This site on the VHS domain of Aspergillus clavatus Hse1, a class E vacuolar protein-sorting machinery protein, posed a mixed chemical problem. Its helices presented a tryptophan and aliphatic side chains among acidic and amide groups, so a binder had to cover nonpolar surface while accommodating its polar neighbours.

Target sequence: ATDENLTSENWEYILDVCDKVAAEESGAKDAVAAMIKRLAHRNANVQLYTLELANALAQNCGPKIHRELASRSFTDALLRLANDRNTHQQVKSKILERMHDWTRMFSSNPDFGIMEQAYMKLKTQNPNLQ

Starting antibody Fv: VH: EVQLVQSGAEVKKPGASVKVSCKASGYTFTSYFLHWVRQAPGQGLEWIGYIYPGKGRTTYARKFQGRVTMTADTSTSTVYMELSSLRSEDTAVYYCARALGYNPWSLAYWGQGTLVTVSS VL: DVQVTQSPSSLSASVGDRVTITCRSSQSTYEFLGKTYFSWYLHKPGKAPQLLIYEASTRASGVPDRFSGSGSGTDFTLTISSLQPEDFATYYCQQVARFRITFGQGTKVEIK

Backbone model:
Amino acid sequence: ATDENLTSENWEYILDVCDKVAAEESGAKDAVAAMIKRLAHRNANVQLYTLELANALAQNCGPKIHRELASRSFTDALLRLANDRNTHQQVKSKILERMHDWTRMFSSNPDFGIMEQAYMKLKTQNPNLQ
Amino acid sequence: EVQLVQSGAEVKKPGASVKVSCKASGYTFTSYFLHWVRQAPGQGLEWIGYIYPGKGRTTYARKFQGRVTMTADTSTSTVYMELSSLRSEDTAVYYCARALGYNPWSLAYWGQGTLVTVSS
Amino acid sequence: DVQVTQSPSSLSASVGDRVTITCRSSQSTYEFLGKTYFSWYLHKPGKAPQLLIYEASTRASGVPDRFSGSGSGTDFTLTISSLQPEDFATYYCQQVARFRITFGQGTKVEIK
Repeated sequence: ATDENLTSENWEYILDVCDKVAAEESGAKDAVAAMIKRLAHRNANVQLYTLELANALAQNCGPKIHRELASRSFTDALLRLANDRNTHQQVKSKILERMHDWTRMFSSNPDFGIMEQAYMKLKTQNPNLQ
Repeated sequence: EVQLVQSGAEVKKPGASVKVSCKASGYTFTSYFLHWVRQAPGQGLEWIGYIYPGKGRTTYARKFQGRVTMTADTSTSTVYMELSSLRSEDTAVYYCARALGYNPWSLAYWGQGTLVTVSS
Repeated sequence: DVQVTQSPSSLSASVGDRVTITCRSSQSTYEFLGKTYFSWYLHKPGKAPQLLIYEASTRASGVPDRFSGSGSGTDFTLTISSLQPEDFATYYCQQVARFRITFGQGTKVEIK
């Protein structure tokens, strides 16, 4: 496949996930579980892609995905990755950036407060991280 | 060279349906998003929806949901847009447009347009 | 529902003028892998629209250097540094959100 095929397949995949989230009770949970697994992958580019994918889903797939992103399992996965000394600095910085964005995105819903708690923990544990 | 060739002008009565075709060439048909956009007289551009022929996925603008159907025939590399329950305000030039490959939201290649006239 | 408003709706200008068109969207356009999905089009009567700028600031193939785009989030600008006779046309901005494209209402650039 060409590089152009890969780009179109990325957006097609995002569309597929949002359709599953809309159509299935477990769709959002399954999508986030898959992303947690991919964050554990050793390749920094896989981790960066997964963080960007999570953000694209947050922007496009509504509150069902927000609830699963604002979960113990997802936020713990982010903190574990950020605190692992083997994690590439670029990934740690992206985690900080995305958690800040998600904290702001979720701020009007008190059920999603775990994201803010995790973000503040990240900053306390990593005071020099930009 | 990427080319998109559309079917000819149509005249329809209110309540009828119209089916416009867009024959694609010069690229891998199943690998790119193809969009439909219209412009009514004196109006701006209006997005109708897209189809991804590789999987048959469609998304339609909310205004057209329920009235538009897009299909693809991979054997002829042709996309069809059918608009039903036509009204006079559906009179417009209808364009098909292929997106960039890496960016499915920027419409780089355009068909010549098909005038659909709905007259009472 | 996403609203996209261009300013101005029309303008008159002379060859050689610097022209600035702005676009404001009620919702941020898509951003993915560092790319901001926002585009500008040129449209002349009797012709298909032509892509000018994609990803906020990237010129499409064959588009002259006098066209430049900038912006992020909800606010975007198209600048024509020195207007040419072939630039008199209607310009449309375009954002994407919720998997749907929205065009601005258009800015008609006319000869003074």

Heavy-chain and light-chain residues are marked HC and LC, and unmarked residues belong to the target. Numbering is sequential along each chain. All structures and binding changes were predicted computationally, with no laboratory measurement.

## Variant 1: LC F32L

In the starting design, LC F32 in CDR-L1 lay against W11, I14, Y49, E52 and A56. Predicted affinity fell with leucine. It kept W11 and A56 and reached L6 but lost the others, suggesting that a branched aliphatic side chain filled this surface less well than a ring.

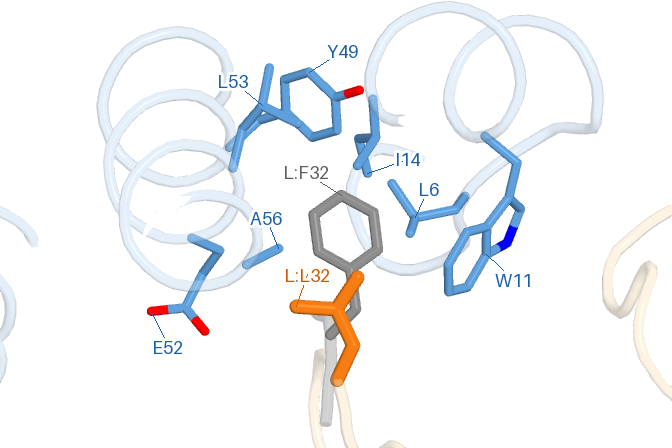
LC F32L near W11, I14 and A56, with the old side chain gray, the new one orange and target residues blue. Each close-up shows one of several predicted models, with close polar atoms joined by dashes; the discussion ignores those that don't recur across predictions.

## Variant 2: HC Y102E

HC Y102 in CDR-H3 hydrogen-bonded to D3 and packed against D3 and T7. The glutamate variant ranked level with the start and was not kept. Packing on L6 and T7, with a backbone hydrogen bond to T7, may have offset the loss of D3.

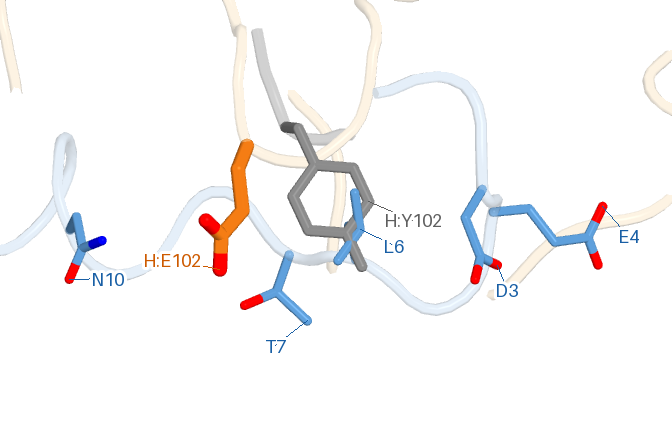
HC Y102E beside D3, L6 and T7.

## Variant 3: LC L33F

LC L33 touched Y49 and E52, and its backbone hydrogen-bonded to E52. Phenylalanine left predicted affinity about the same, so the start remained the best design so far. The ring added E4 and L6, but neighbouring LC F32 lost Y49, possibly cancelling the gain.

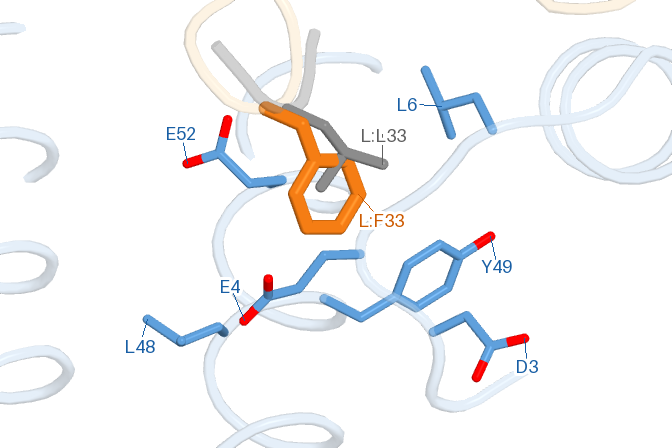
LC L33F among E4, L6, Y49 and E52.

## Variant 4: HC Y102E + HC N103D + LC F32Y + LC L33F

The two preceding replacements were combined with changes at HC N103, which had no steady contact, and LC F32, on the surface around W11. The modelled interaction got stronger, and all four were carried forward.

LC Y32 contacted W11, A56 and Q59 and hydrogen-bonded to N60, while LC F33 covered L6, Y49, E52 and L53. Both new HC residues only grazed L6. A ring able to hydrogen-bond plausibly helped, but no single replacement could be credited.

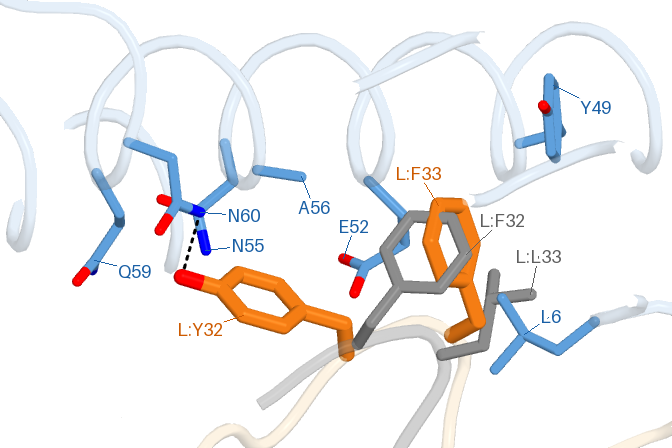
LC F32Y + LC L33F with Y49, E52, A56, Q59 and N60.

## Variant 5: HC F33Y + HC Y52K + HC D103L + LC F33K

HC F33 had covered S8, W11, E12 and L15, HC Y52 had touched S8 and E12, and HC D103 had brushed L6. LC F33 had occupied the patch around Y49. The variant ranked far lower than the best design so far and could not be placed reliably on the target. Exchanging two packed rings for charged lysines may have been costly, although the cause was not isolated.

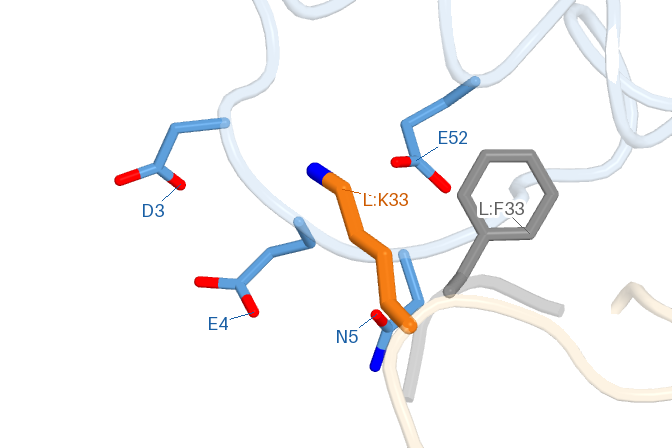
LC F33K near D3, E4, N5 and E52, with the previous binder superimposed on the new pose.

## Variant 6: HC K55R

HC K55 in CDR-H2 rested against E12. With arginine, predicted affinity was lower. Salt bridges formed to E12 and D16, but HC F33 lost W11 and E12, and LC F33 lost L6. The charge pairing may not have repaid the lost aromatic packing.

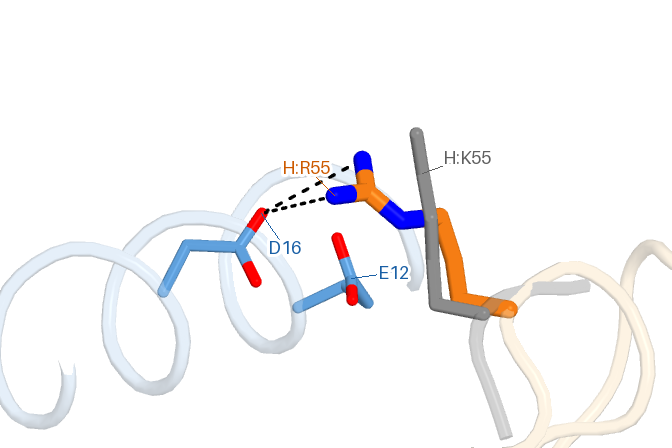
HC K55R beside E12 and D16.

## Variant 7: LC Y32N

LC Y32 had packed against W11, A56 and Q59 and hydrogen-bonded to N60. Predicted affinity held roughly steady with asparagine, which was not adopted. Its hydrogen bonds to N55 and the E52 backbone apparently compensated for the missing ring.

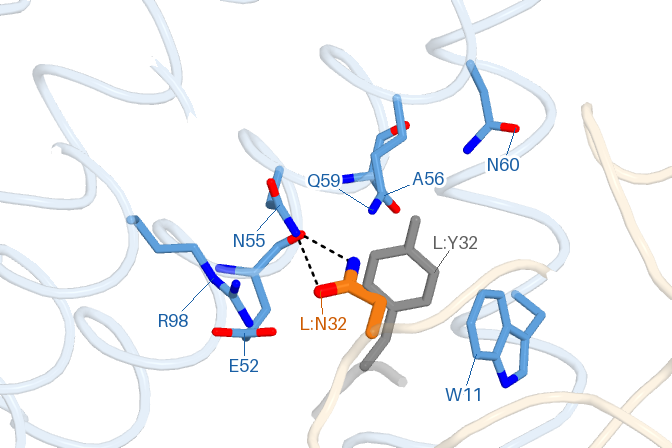
LC Y32N with W11, E52, N55 and N60.

## Variant 8: LC Y32I

The same tyrosine, spanning W11 and N60, was next replaced by isoleucine. The modelled interaction got weaker. Isoleucine still touched W11, A56 and Q59 but made no hydrogen bond. Like leucine, it probably suffered from giving up the ring without supplying polar contacts in return.

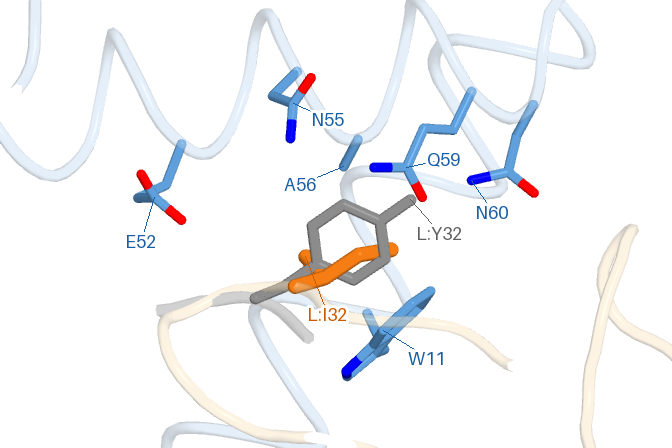
LC Y32I with W11, A56, Q59 and N60.

## Variant 9: LC I101L

LC I101 in CDR-L3 had no persistent contact with the target. Predicted affinity rose with leucine, and this variant succeeded variant 4 as the best design so far. Leucine made no steady contact either, though HC Y32 gained contacts with E4 and N5. An indirect effect on loop positioning was possible, but the contacts did not establish a cause.

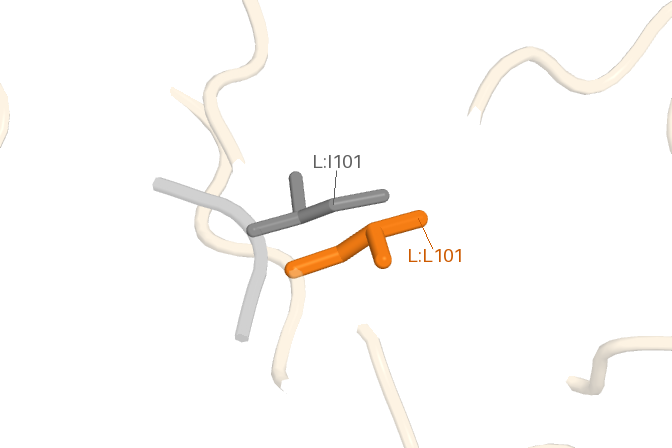
LC I101L, with no target residue close enough to show.

## Variant 10: HC P104L + HC W105Y + LC Y30N + LC Y32M

All four original residues touched W11, and both LC tyrosines hydrogen-bonded to N60. The combination ranked about the same and was set aside. HC L104, HC Y105 and LC M32 still met W11, while LC N30 hydrogen-bonded to Q59. The tryptophan thus seemed to accept several kinds of nonpolar cover.

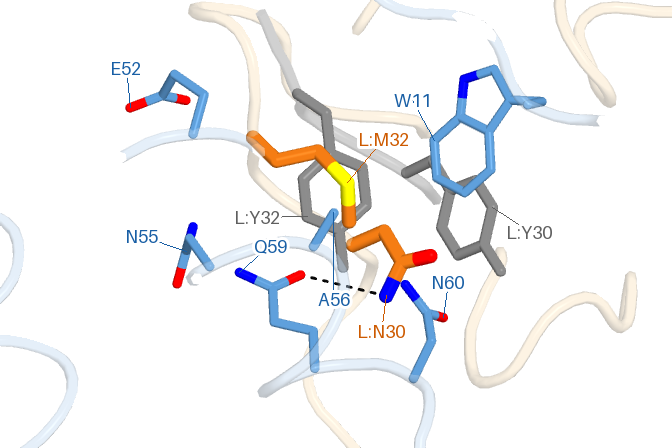
LC Y30N + LC Y32M near W11, Q59 and N60.

## Variant 11: LC Y30F

LC Y30 lay against W11 and N60 and hydrogen-bonded to the latter. Predicted affinity was higher without its hydroxyl, and the replacement was retained. The pose shifted, placing LC F30 against W11, A56 and Q59, while HC S31 and HC Y52 gained contacts with S8. Releasing the hydrogen bond may have allowed a better overall fit.

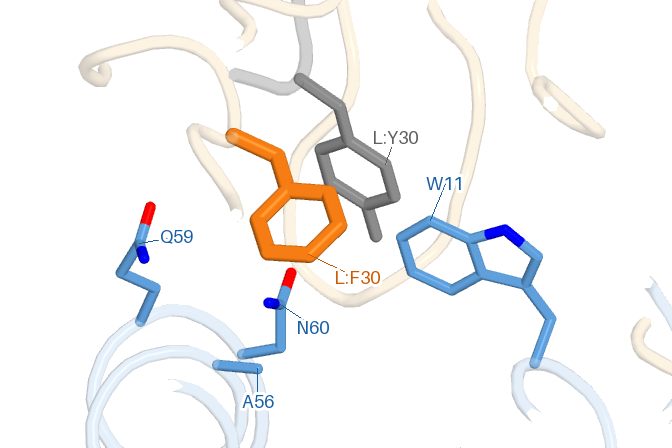
LC Y30F with W11, A56, Q59 and N60.

## Variant 12: LC Y37M

LC Y37 was another CDR-L1 contact for W11. Methionine made little difference to the modelled interaction, so tyrosine stayed. The flexible thioether side chain also reached W11, suggesting that this contact did not require a ring.

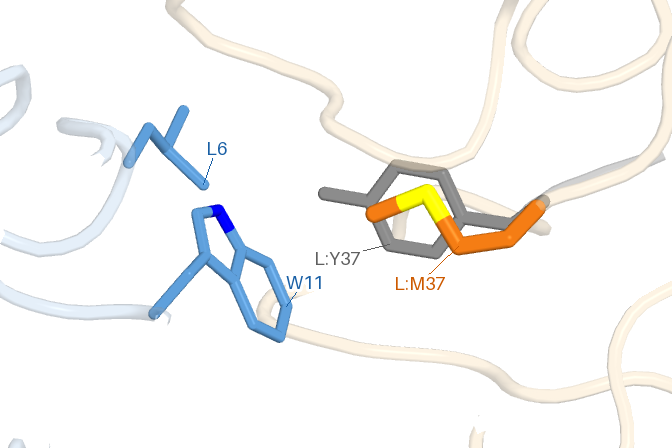
LC Y37M beside L6 and W11.

## Variant 13: HC G101T + HC E102S + HC P104S + LC Y37F

The backbones of HC G101 and HC E102 hydrogen-bonded to S8 and W11, respectively, with the glutamate touching L6 near the like-charged D3. HC P104 and LC Y37 flanked W11. Predicted affinity was essentially unchanged, and none of the replacements was kept.

HC T101 lost steady contact, but HC S102 took over backbone bonding to S8. LC F37 stayed on W11, which HC S104 only skimmed. Relief of charge repulsion may have balanced the reduced packing.

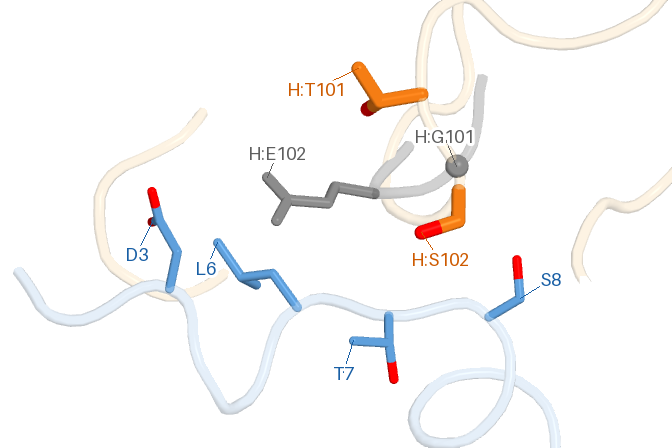
HC G101T + HC E102S near D3, L6, T7 and S8.

## Variant 14: HC Y52F

HC Y52 in CDR-H2 sat against S8 and E12. The phenylalanine variant ranked alongside the best design so far without displacing it. Both contacts persisted, so the hydroxyl probably contributed little.

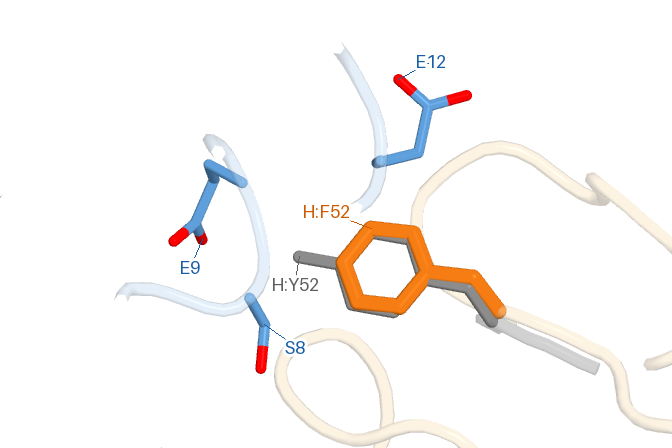
HC Y52F beside S8, E9 and E12.

## Variant 15: LC R98S

LC R98 in CDR-L3 hydrogen-bonded to N60 through its backbone. Serine gave similar predicted affinity and was not carried forward. The bond survived, presumably because it did not depend on the side chain.

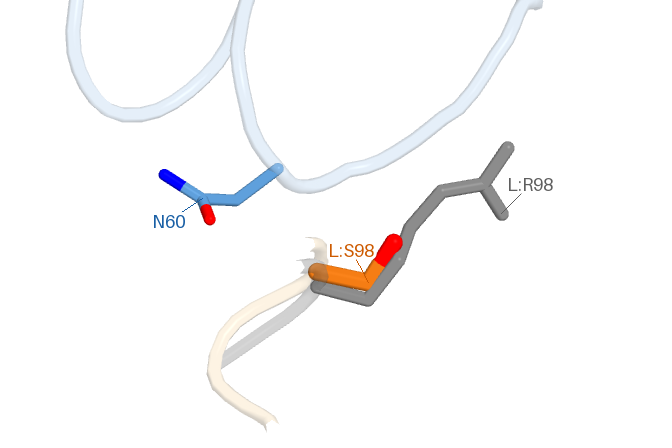
LC R98S beside N60.

## Variant 16: LC F33H

LC F33 now touched N5, Y49 and E52, with a backbone hydrogen bond to E52. The modelled interaction was about as strong with histidine, and phenylalanine remained. Histidine preserved the E52 contacts and hydrogen-bonded to N5, perhaps making up for losing Y49.

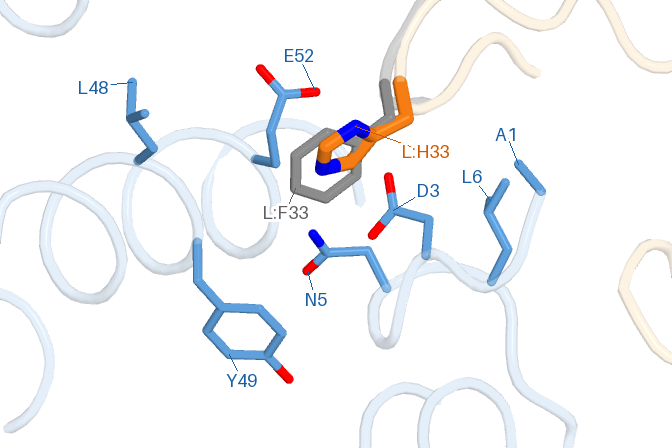
LC F33H with N5, Y49 and E52.

## The final design and the site's preferences

Variant 11 was the best overall, carrying HC Y102E + HC N103D + LC Y30F + LC F32Y + LC L33F + LC I101L. It ranked far higher than the start, and its interface was predicted with confidence.

Final sequence: VH: EVQLVQSGAEVKKPGASVKVSCKASGYTFTSYFLHWVRQAPGQGLEWIGYIYPGKGRTTYARKFQGRVTMTADTSTSTVYMELSSLRSEDTAVYYCARALGEDPWSLAYWGQGTLVTVSS VL: DVQVTQSPSSLSASVGDRVTITCRSSQSTFEYFGKTYFSWYLHKPGKAPQLLIYEASTRASGVPDRFSGSGSGTDFTLTISSLQPEDFATYYCQQVARFRLTFGQGTKVEIK

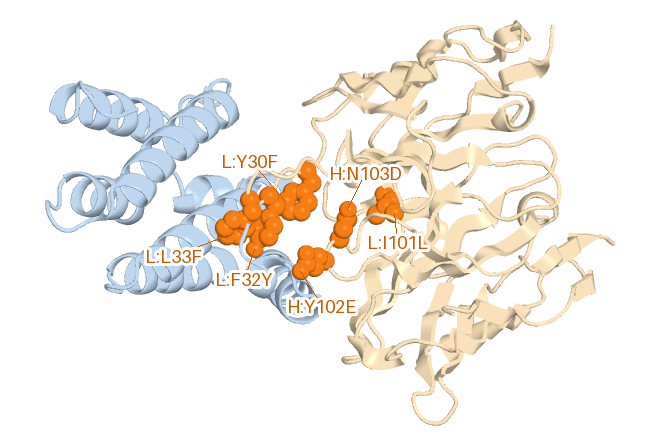
The final complex, with the target pale blue, the binder pale orange and side chains that differ from the start as orange spheres.

The predictions favored a largely aromatic enclosure of W11, formed by HC F33, HC P104, HC W105, LC F30, LC Y32 and LC Y37. Beside it, LC F99 covered I14, L15 and C18, LC F33 met Y49 and E52, and HC R57 paired with E12, D16 and D19. LC F99 and HC R57 were never replaced, so the case for a ring and a positive charge there rested on contacts alone.

Phenylalanine was preferred to tyrosine at LC 30, and leucine to isoleucine at LC 101, away from the interface. LC 32 was well served by hydrogen-bonding tyrosine or asparagine, with the tyrosine bonding to N10 and the N5 backbone in the final pose. LC 33 accepted leucine, phenylalanine or histidine, LC 37 tolerated methionine, HC 52 needed no hydroxyl, and LC 98 tolerated serine. The predictions disfavored branched aliphatic residues at LC 32, arginine at HC 55 despite its added salt bridges, and especially the combination that put lysines in place of the rings at HC 52 and LC 33.